# A nanobody on a YbaK-like domain

The surface we are looking at is a short helix bearing lysines and leucines, the loop that follows it, and a nearby strand close to the chain's end. It belongs to a YbaK/aminoacyl-tRNA synthetase-associated domain-containing protein from a Candidatus Woesearchaeota archaeon, and our binder is a nanobody. Nothing here has been measured: all structures and outcomes are computational predictions.

The target: MTVHDDIIAVLDREGVDYTLLEHDHVHTSNDAAKVRGTKLEEAAKALVLEAKNDGERFVFMCVVNGHRRVDLKKVKLLIGTKNASLAHPDTVFERTGCKVGTVPPFPALLGLKGYADEAILEQEHVVFSAASHYKSVRMRSEDWLRVSGCTLAAIGKN

The starting nanobody: QVQLVESGGGLVQAGGSLRLSCAASGSGFRIDNMGWYRQAPGKQRDFLAVILYDGSTNYADSVKGRFTISRDNAKNTAYLQMNSLKVEDTAVYYCAAVVSRPVLLIYWGQGTQVTVSS

In silico complex, binder last:
């Protein structure tokens, strides 16, 4: 079972409406909107972060809309850590089985704690990578939040 | 609604000390992590310190050893003890707090000016 197959199984089991989009290779989140034919604002960017406190590393996911960015200053407060950064690509692959750029915003499925920017619900729909440079899912944002395992949090900035 | 009120700012000579307080007021909320930030003119707001509900702390390297964050959970108040102050510490100091109800929200105080003179 691939991560892609696991995502589809979760969506089917939960009975949510979704559209599977197949498209040319997506390289960046800005390119994704053009390639997918969707709005940048509807993108749900799954960013894998790590924090290191006294040699202990923990890895977690932050999800923000395509037109927004993760605010690391806010993340430090929320997590209670002195530092936080994007995880190295090797760590991303080790923890998710996905290459950077293909990580789906399903932290519970991937065994990660996950936070979604509260602004993500301002969009009626979200579009995200389905663990592939060539496949994406579009679905209602409220349904996505319910099945993804994210906690809403004030993590974003413009 | 939670309100954060900072106090204790002001003018101090280099080498001196100040203690900032941040009282969170409101009803029906649990205050989770609390933190201190500062913003010097023309610069971005920088993280200084965070204290968790259980008393665990983390500090930015720039202030470790000189600043101490503490809290009184019964009063929903965080403190920042600032020792060995330098002119470079001159900034507006902001308190921030995480409120843990179905959504994790961050609330900010209005800021208090700290000016360190040589």
């Amino acid at each position: 079972m691939t991560v892609h197959d696991d995502i589809i199984a979760v969506l089917d089991r939960e009975g949510v409406d979704y559209t599977l989009l197949e498209h040319d290779h997506v390289h960046t989140s800005n390119d994704a909107a053009k390639v997918r034919g969707t709005k940048l604002e509807e993108a749900a960017k799954a960013l894998v972060l790590e924090a290191k406190n006294d040699g202990e590393r923990f890895v977690f996911m932050c999800v923000v809309n395509g037109h927004r960015r993760v605010d690391l200053k806010k993340v430090k407060l929320l997590i209670g850590t002195k530092n936080a950064s994007l995880a190295h690509p090797d760590t991303v692959f080790e923890r998710t089985g996905c290459k950077v750029g293909t990580v789906p915003p399903f932290p519970a499925l991937l065994g990660l704690k996950g936070y979604a920017d509260e602004a993500i619900l301002e969009q009626e729909h979200v579009v995200f990578s389905a663990a592939s440079h060539y496949k994406s899912v579009r679905m209602r944002s409220e349904d996505w939040l319910r099945v993804s395992g994210c906690t809403l949090a004030a993590i974003g900035k413009n | 609604q939670v309100q954060l009120v900072e106090s204790g700012g002001g003018l101090v000579q280099a080498g001196g000390s100040l203690r900032l307080s941040c009282a969170a007021s409101g009803s029906g909320f649990r205050i989770d992590n609390m933190g201190w930030y500062r913003q010097a003119p023309g610069k971005q707001r920088d993280f200084l310190a965070v204290i968790l509900y259980d008393g665990s702390t983390n500090y930015a390297d720039s202030v470790k050893g000189r600043f101490t964050i503490s809290r009184d959970n019964a009063k929903n108040t965080a403190y920042l003890q600032m020792n060995s102050l330098k002119v470079e510490d001159t900034a507006v100091y902001y308190c921030a707090a995480v409120v843990s109800r179905p959504v994790l929200l961050i609330y900010w105080g209005q800021g208090t000016q700290v000016t360190v003179s040589s």

Numbering runs sequentially along each chain, without an antibody scheme, and every mutation is in the nanobody.

At the start, the nanobody's Asn33, Val50, Val98 and Ile106 gather around the target's helix at Leu77 and Leu78. CDR3 pairs backbone to backbone with the target at Leu152 and Ala154, while framework Asp61 forms a salt bridge to the target's Lys82.

## V103I and L104Y

We begin with V103I and L104Y in CDR3, and the calculation favors the pair. Ile103 rests on the target's Leu152, as valine did. Tyr104 inherits leucine's contacts with the target's Leu78, Tyr115, Thr151 and Ala153, along with the backbone hydrogen bonds, although the nanobody's Ile106 loses touch with Leu78. Larger side chains may fill this mostly nonpolar patch better, but we cannot credit either alone. This variant becomes the running best.

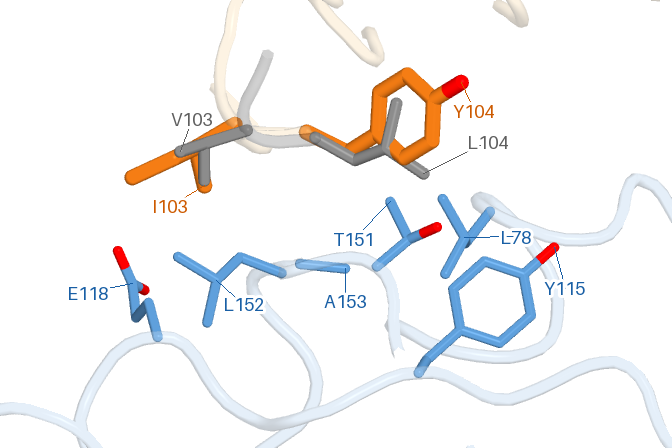
V103I and L104Y by the target's Leu78, Tyr115 and Leu152, with old side chains gray, new ones orange and target residues blue. Here and below, any dashes link polar atoms that lie close in one sampled model; the text counts only contacts that most of the models share.

## Y59R

Y59R, in CDR2, is predicted to strengthen binding, and we carry it forward. Tyrosine and arginine alike only graze the target's Lys82, so the contacts leave this gain unexplained.

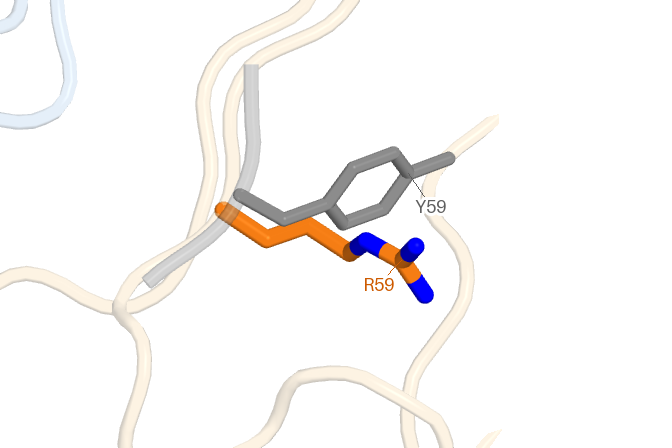
Y59R, with no target residue near enough to draw.

## Y104K and I106T

Together, Y104K and I106T are far inferior by the score, and the model finds no reliable pose. In the running best, Tyr104 lies on the patch around the target's Leu78, and Ile106 meets its Lys74, Leu77 and Ala154. Adding charge and polarity to those nonpolar contacts could be costly, whichever mutation matters more.

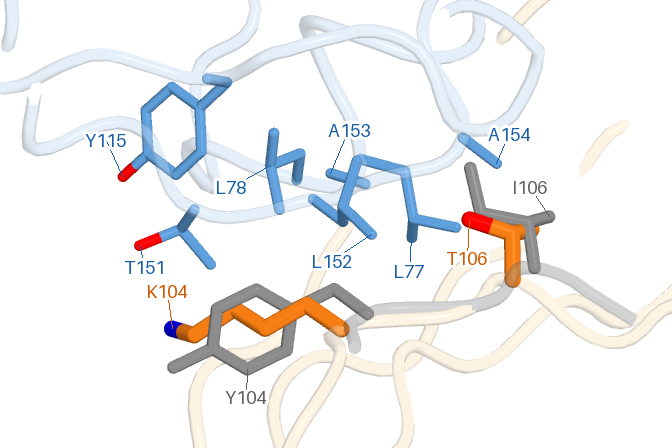
Y104K and I106T near the target's Leu77, Leu78, Tyr115 and Ala154.

## M34K and A96V

The calculation strongly disfavors M34K in CDR1 with A96V in CDR3. Both original residues only brush the target's Leu77, yet the variant has no dependable placement. This methionine usually points into a nanobody's core, so a buried lysine might disturb the fold, though the pair cannot establish that.

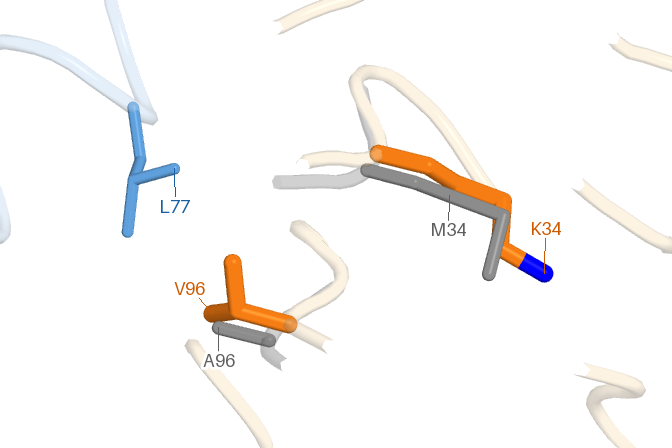
M34K and A96V with the target's Leu77.

## G35N, N58Q and Y104W

Combining G35N, N58Q and Y104W is predicted to weaken binding sharply, leaving the pose uncertain. Beforehand, Gly35 skims the target's Leu77, Asn58 hydrogen-bonds to the backbone of its Gly80, and Tyr104 sits by its strand. Each replacement is larger, so crowding is plausible at any of these sites.

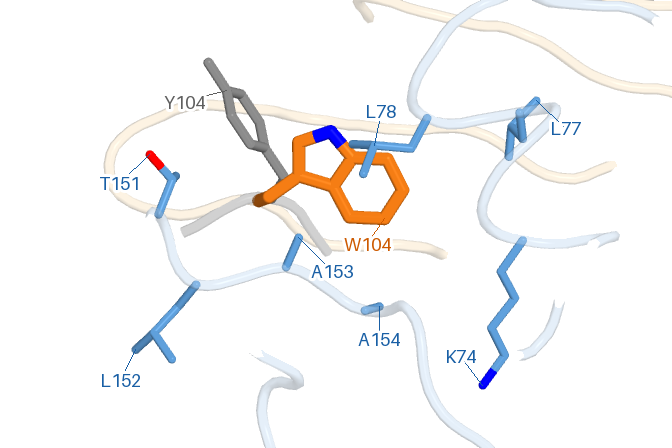
Y104W laid onto the earlier pose, near the target's Leu78, Thr151 and Ala153.

## N58T

N58T, alone in CDR2, is inferior by the score. Asparagine bonds to the target's Gly80 backbone and leans on Thr81 and Lys82; threonine keeps only the Lys82 contact. Its shorter side chain probably cannot reach the backbone, so we keep asparagine.

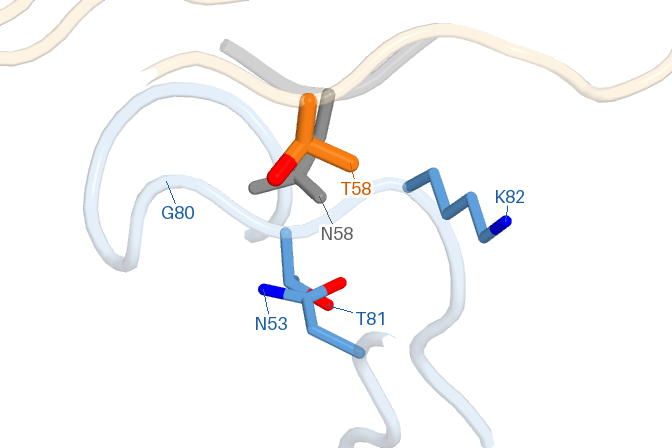
N58T beside the target's Gly80, Thr81 and Lys82.

## N58Q, V98L and I103E

Next come N58Q, V98L and I103E, heavily disfavored by the calculation. With no trustworthy pose, we can only consider what is at stake. Glutamine lengthens the side chain that bonds to the target's Gly80, leucine reshapes the contact with its Leu77 and Leu78, and glutamate brings charge to its Leu152. Any could contribute.

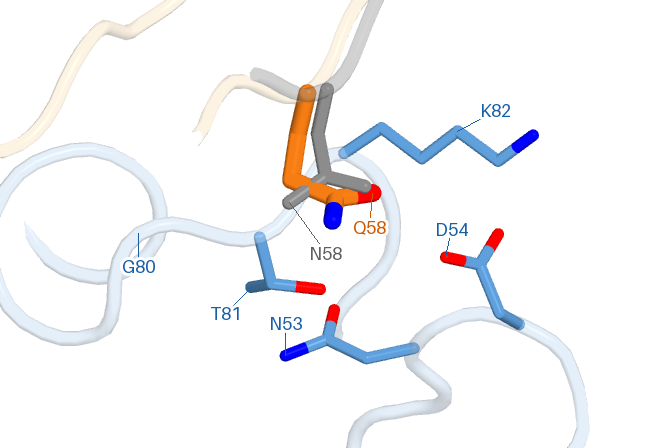
N58Q near the target's Asn53, Gly80 and Lys82.

## I31V, Y53R and Y104D

The variant with I31V, Y53R and Y104D is much inferior by the score. Nanobody positions 31 and 53 make no lasting target contact, before or after. Asp104 preserves the backbone pairing and still touches the target's Leu78 and Ala153, but gives up Tyr115 and Thr151. A short, charged side chain on this patch is the likeliest culprit, although it is not isolated here.

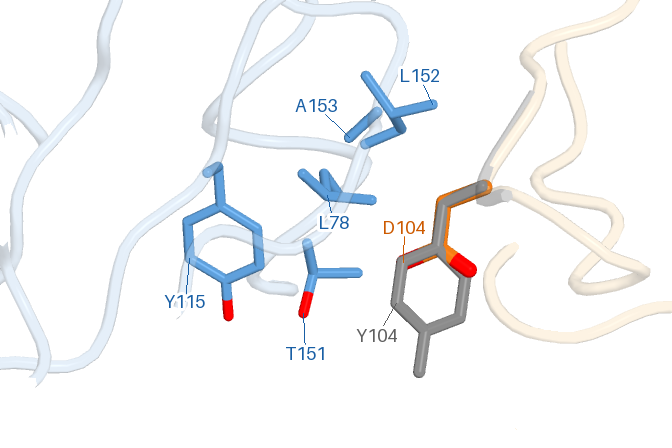
Y104D with the target's Leu78, Tyr115, Thr151 and Ala153.

## P102G

With P102G in CDR3, predicted binding strengthens, and we have a new running best. Neither proline nor glycine holds a steady contact with the target. Perhaps a freer backbone helps the neighboring residues settle against the strand, but the contacts offer no explanation.

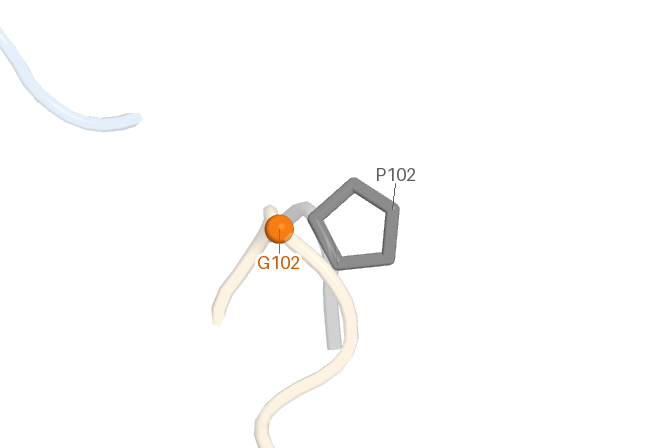
P102G, with no target residue within drawing range.

## L52K, A96I and S100N

L52K, A96I and S100N are together superior by the score, and all are carried forward. Lys52 lies against the target's Gly80 as leucine did, and position 100 still has no steady contact. Ile96 packs against the target's Leu77, which alanine hardly reached. That is an appealing explanation, though the credit belongs to the group.

Elsewhere, the nanobody's Ile103 picks up the target's Glu118 and its Trp108 meets Lys73, while its Asp61 approaches the like-charged Asp54. The nanobody's Asn58 slips off Thr81 and Lys82, and its Ile106 off Leu77.

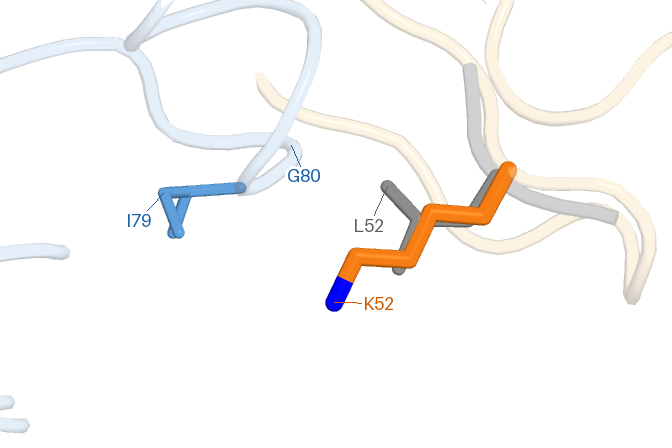
L52K beside the target's Ile79 and Gly80.

## N33Y and V98F

For N33Y with V98F, the calculation is strongly unfavorable. Asn33, in CDR1, had hydrogen-bonded to the backbone of the target's Leu77 and Leu78, with Val98 resting on the same residues. Now the pose changes: both rings lie against the target's Arg13, and Tyr33 bonds to its Glu14. The original site may have too little room for them.

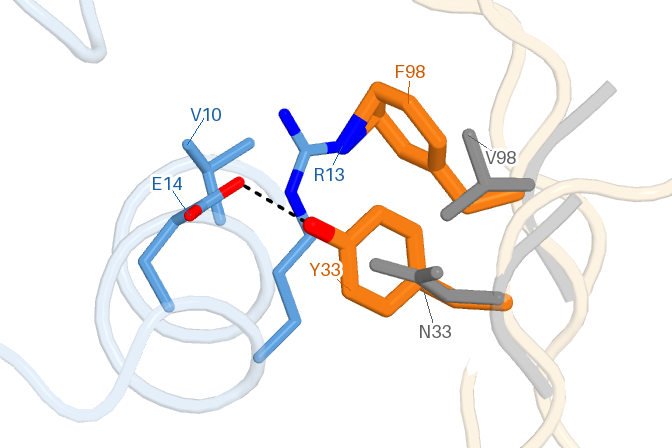
N33Y and V98F near the target's Val10, Arg13 and Glu14, with the old binder laid onto the new pose.

## G35D

G35D, in CDR1, is predicted to weaken binding greatly, and no convincing pose emerges. Glycine sits just at the edge of the target's Leu77, so aspartate would presumably force bulk and charge into a tight, nonpolar space. The earlier variant containing Asn35 also fits a shortage of room.

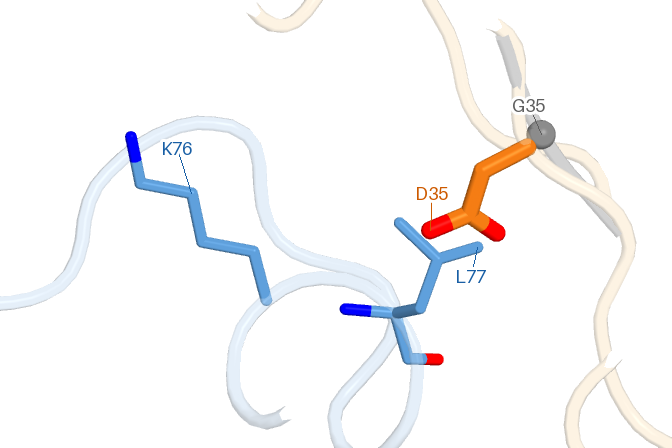
G35D laid onto the earlier pose, by the target's Lys76 and Leu77.

## V50F

By the score, V50F in CDR2 is far inferior. Valine nestles against the target's Leu77 and Gly80, whereas with phenylalanine the model cannot settle on a pose. Both are hydrophobic, which points to size or shape as the problem.

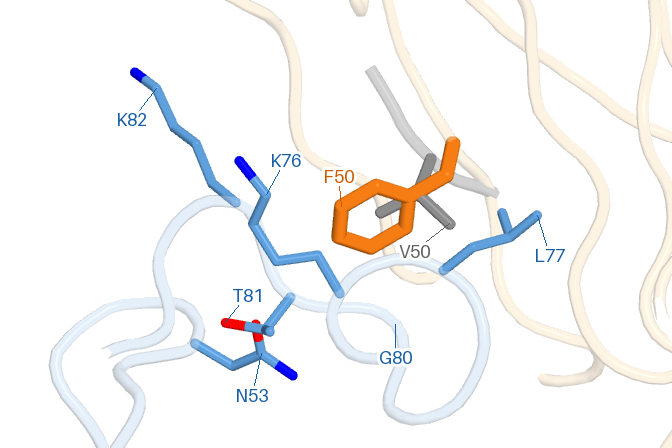
V50F among the target's Lys76, Leu77, Gly80 and Thr81.

## I96F

The calculation disfavors I96F by a wide margin. Phenylalanine still packs on the target's Leu77, and the nanobody's Ile106 and Trp108 now join it there. But framework Tyr37 loses its backbone hydrogen bond and packing with the target's Lys73, and framework Arg45 loses Lys73 too. The ring seems to wedge the framework away from the helix.

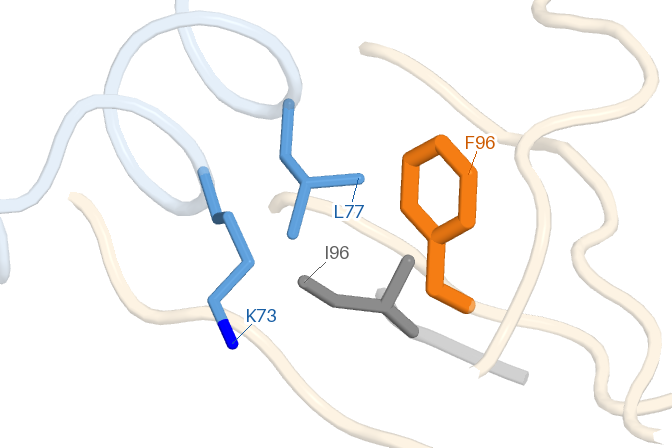
I96F with the target's Lys73 and Leu77.

## N58Y, V98R and I103F

Predicted binding falls steeply with N58Y, V98R and I103F, and the pose becomes unreliable. Tyrosine removes the amide that bonds to the target's Gly80, arginine brings charge to its Leu77 and Leu78, and phenylalanine adds bulk by its Glu118 and Leu152. We cannot separate their effects.

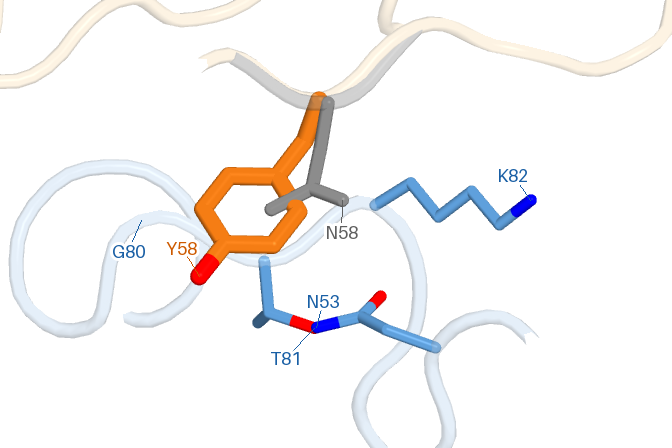
N58Y laid onto the earlier pose, near the target's Asn53, Gly80 and Lys82.

## Y104N

Y104N, on its own, is strongly disfavored by the calculation. Tyrosine's packing and its backbone pairing with the target's Leu152 and Ala154 disappear. In a different pose, Asn104 bonds to the backbone of the target's Leu145, Arg146 and Cys150. Since leucine also held the original site, nonpolar bulk of a suitable shape seems to be what anchors this position.

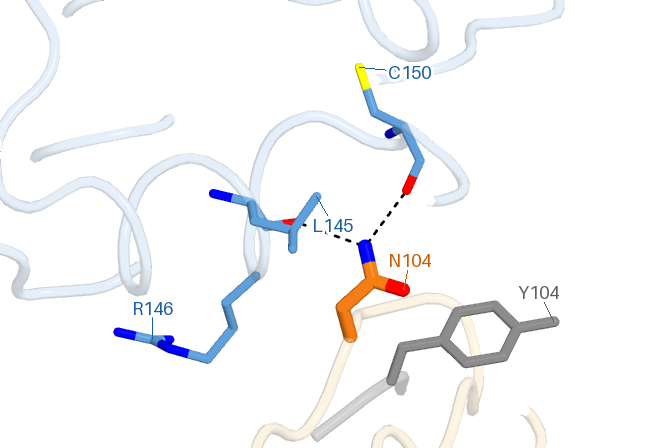
Y104N by the target's Leu145, Arg146 and Cys150, with the old binder laid onto the new pose.

## N33T

N33T is predicted to weaken binding severely, with no credible pose. Asparagine's amide bonds to the backbone of the target's Leu77 and Leu78, near the helix's end, where carbonyls often lack partners. Threonine is polar too, but probably lacks the reach and geometry to take over.

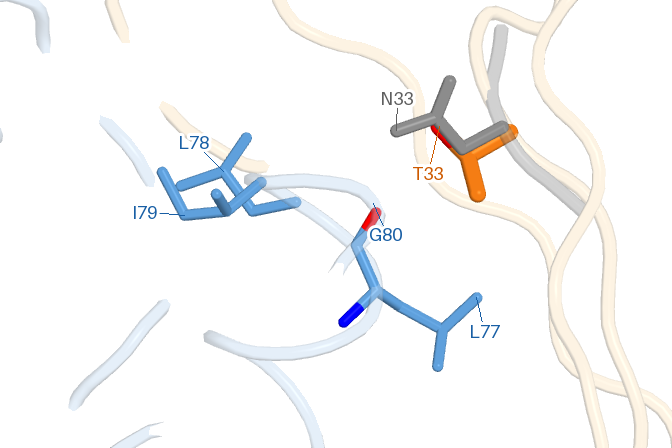
N33T laid onto the earlier pose, by the target's Leu77, Leu78 and Gly80.

## What this target asks of a binder

The overall best design carries L52K, Y59R, A96I, S100N, P102G, V103I and L104Y. It is far superior to the start by the score, and its interface is modelled with confidence.

Its sequence: QVQLVESGGGLVQAGGSLRLSCAASGSGFRIDNMGWYRQAPGKQRDFLAVIKYDGSTNRADSVKGRFTISRDNAKNTAYLQMNSLKVEDTAVYYCIAVVNRGIYLIYWGQGTQVTVSS

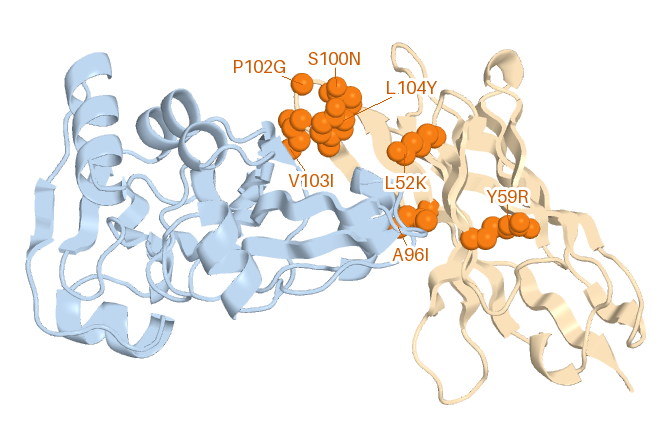
The final complex, with the target pale blue, the binder pale orange and side chains that differ from the start as orange spheres.

Around the target's Leu77 and Leu78, the predictions favor a close, nonpolar fit, supplied by the nanobody's Val50, Ile96 and Val98, with glycine leaving room at 35. They favor asparagines at 33 and 58, which reach the target's backbone at the helix end and the loop. The framework takes part too, with Tyr37 at the target's Lys73, and Asp61 and Lys64 in salt bridges to its Lys82 and Asp54, respectively.

Along the target's strand, the predictions favor backbone pairing supported by substantial hydrophobic side chains, here the nanobody's Ile103 and Tyr104. They also favor its Arg59 and Gly102, for reasons the contacts do not reveal.

The calculations argue against phenylalanine at 50 or 96, aspartate at 35, threonine in place of either asparagine, and a small polar residue at 104. In these models, the target wants its leucines covered without crowding and its exposed backbone given partners.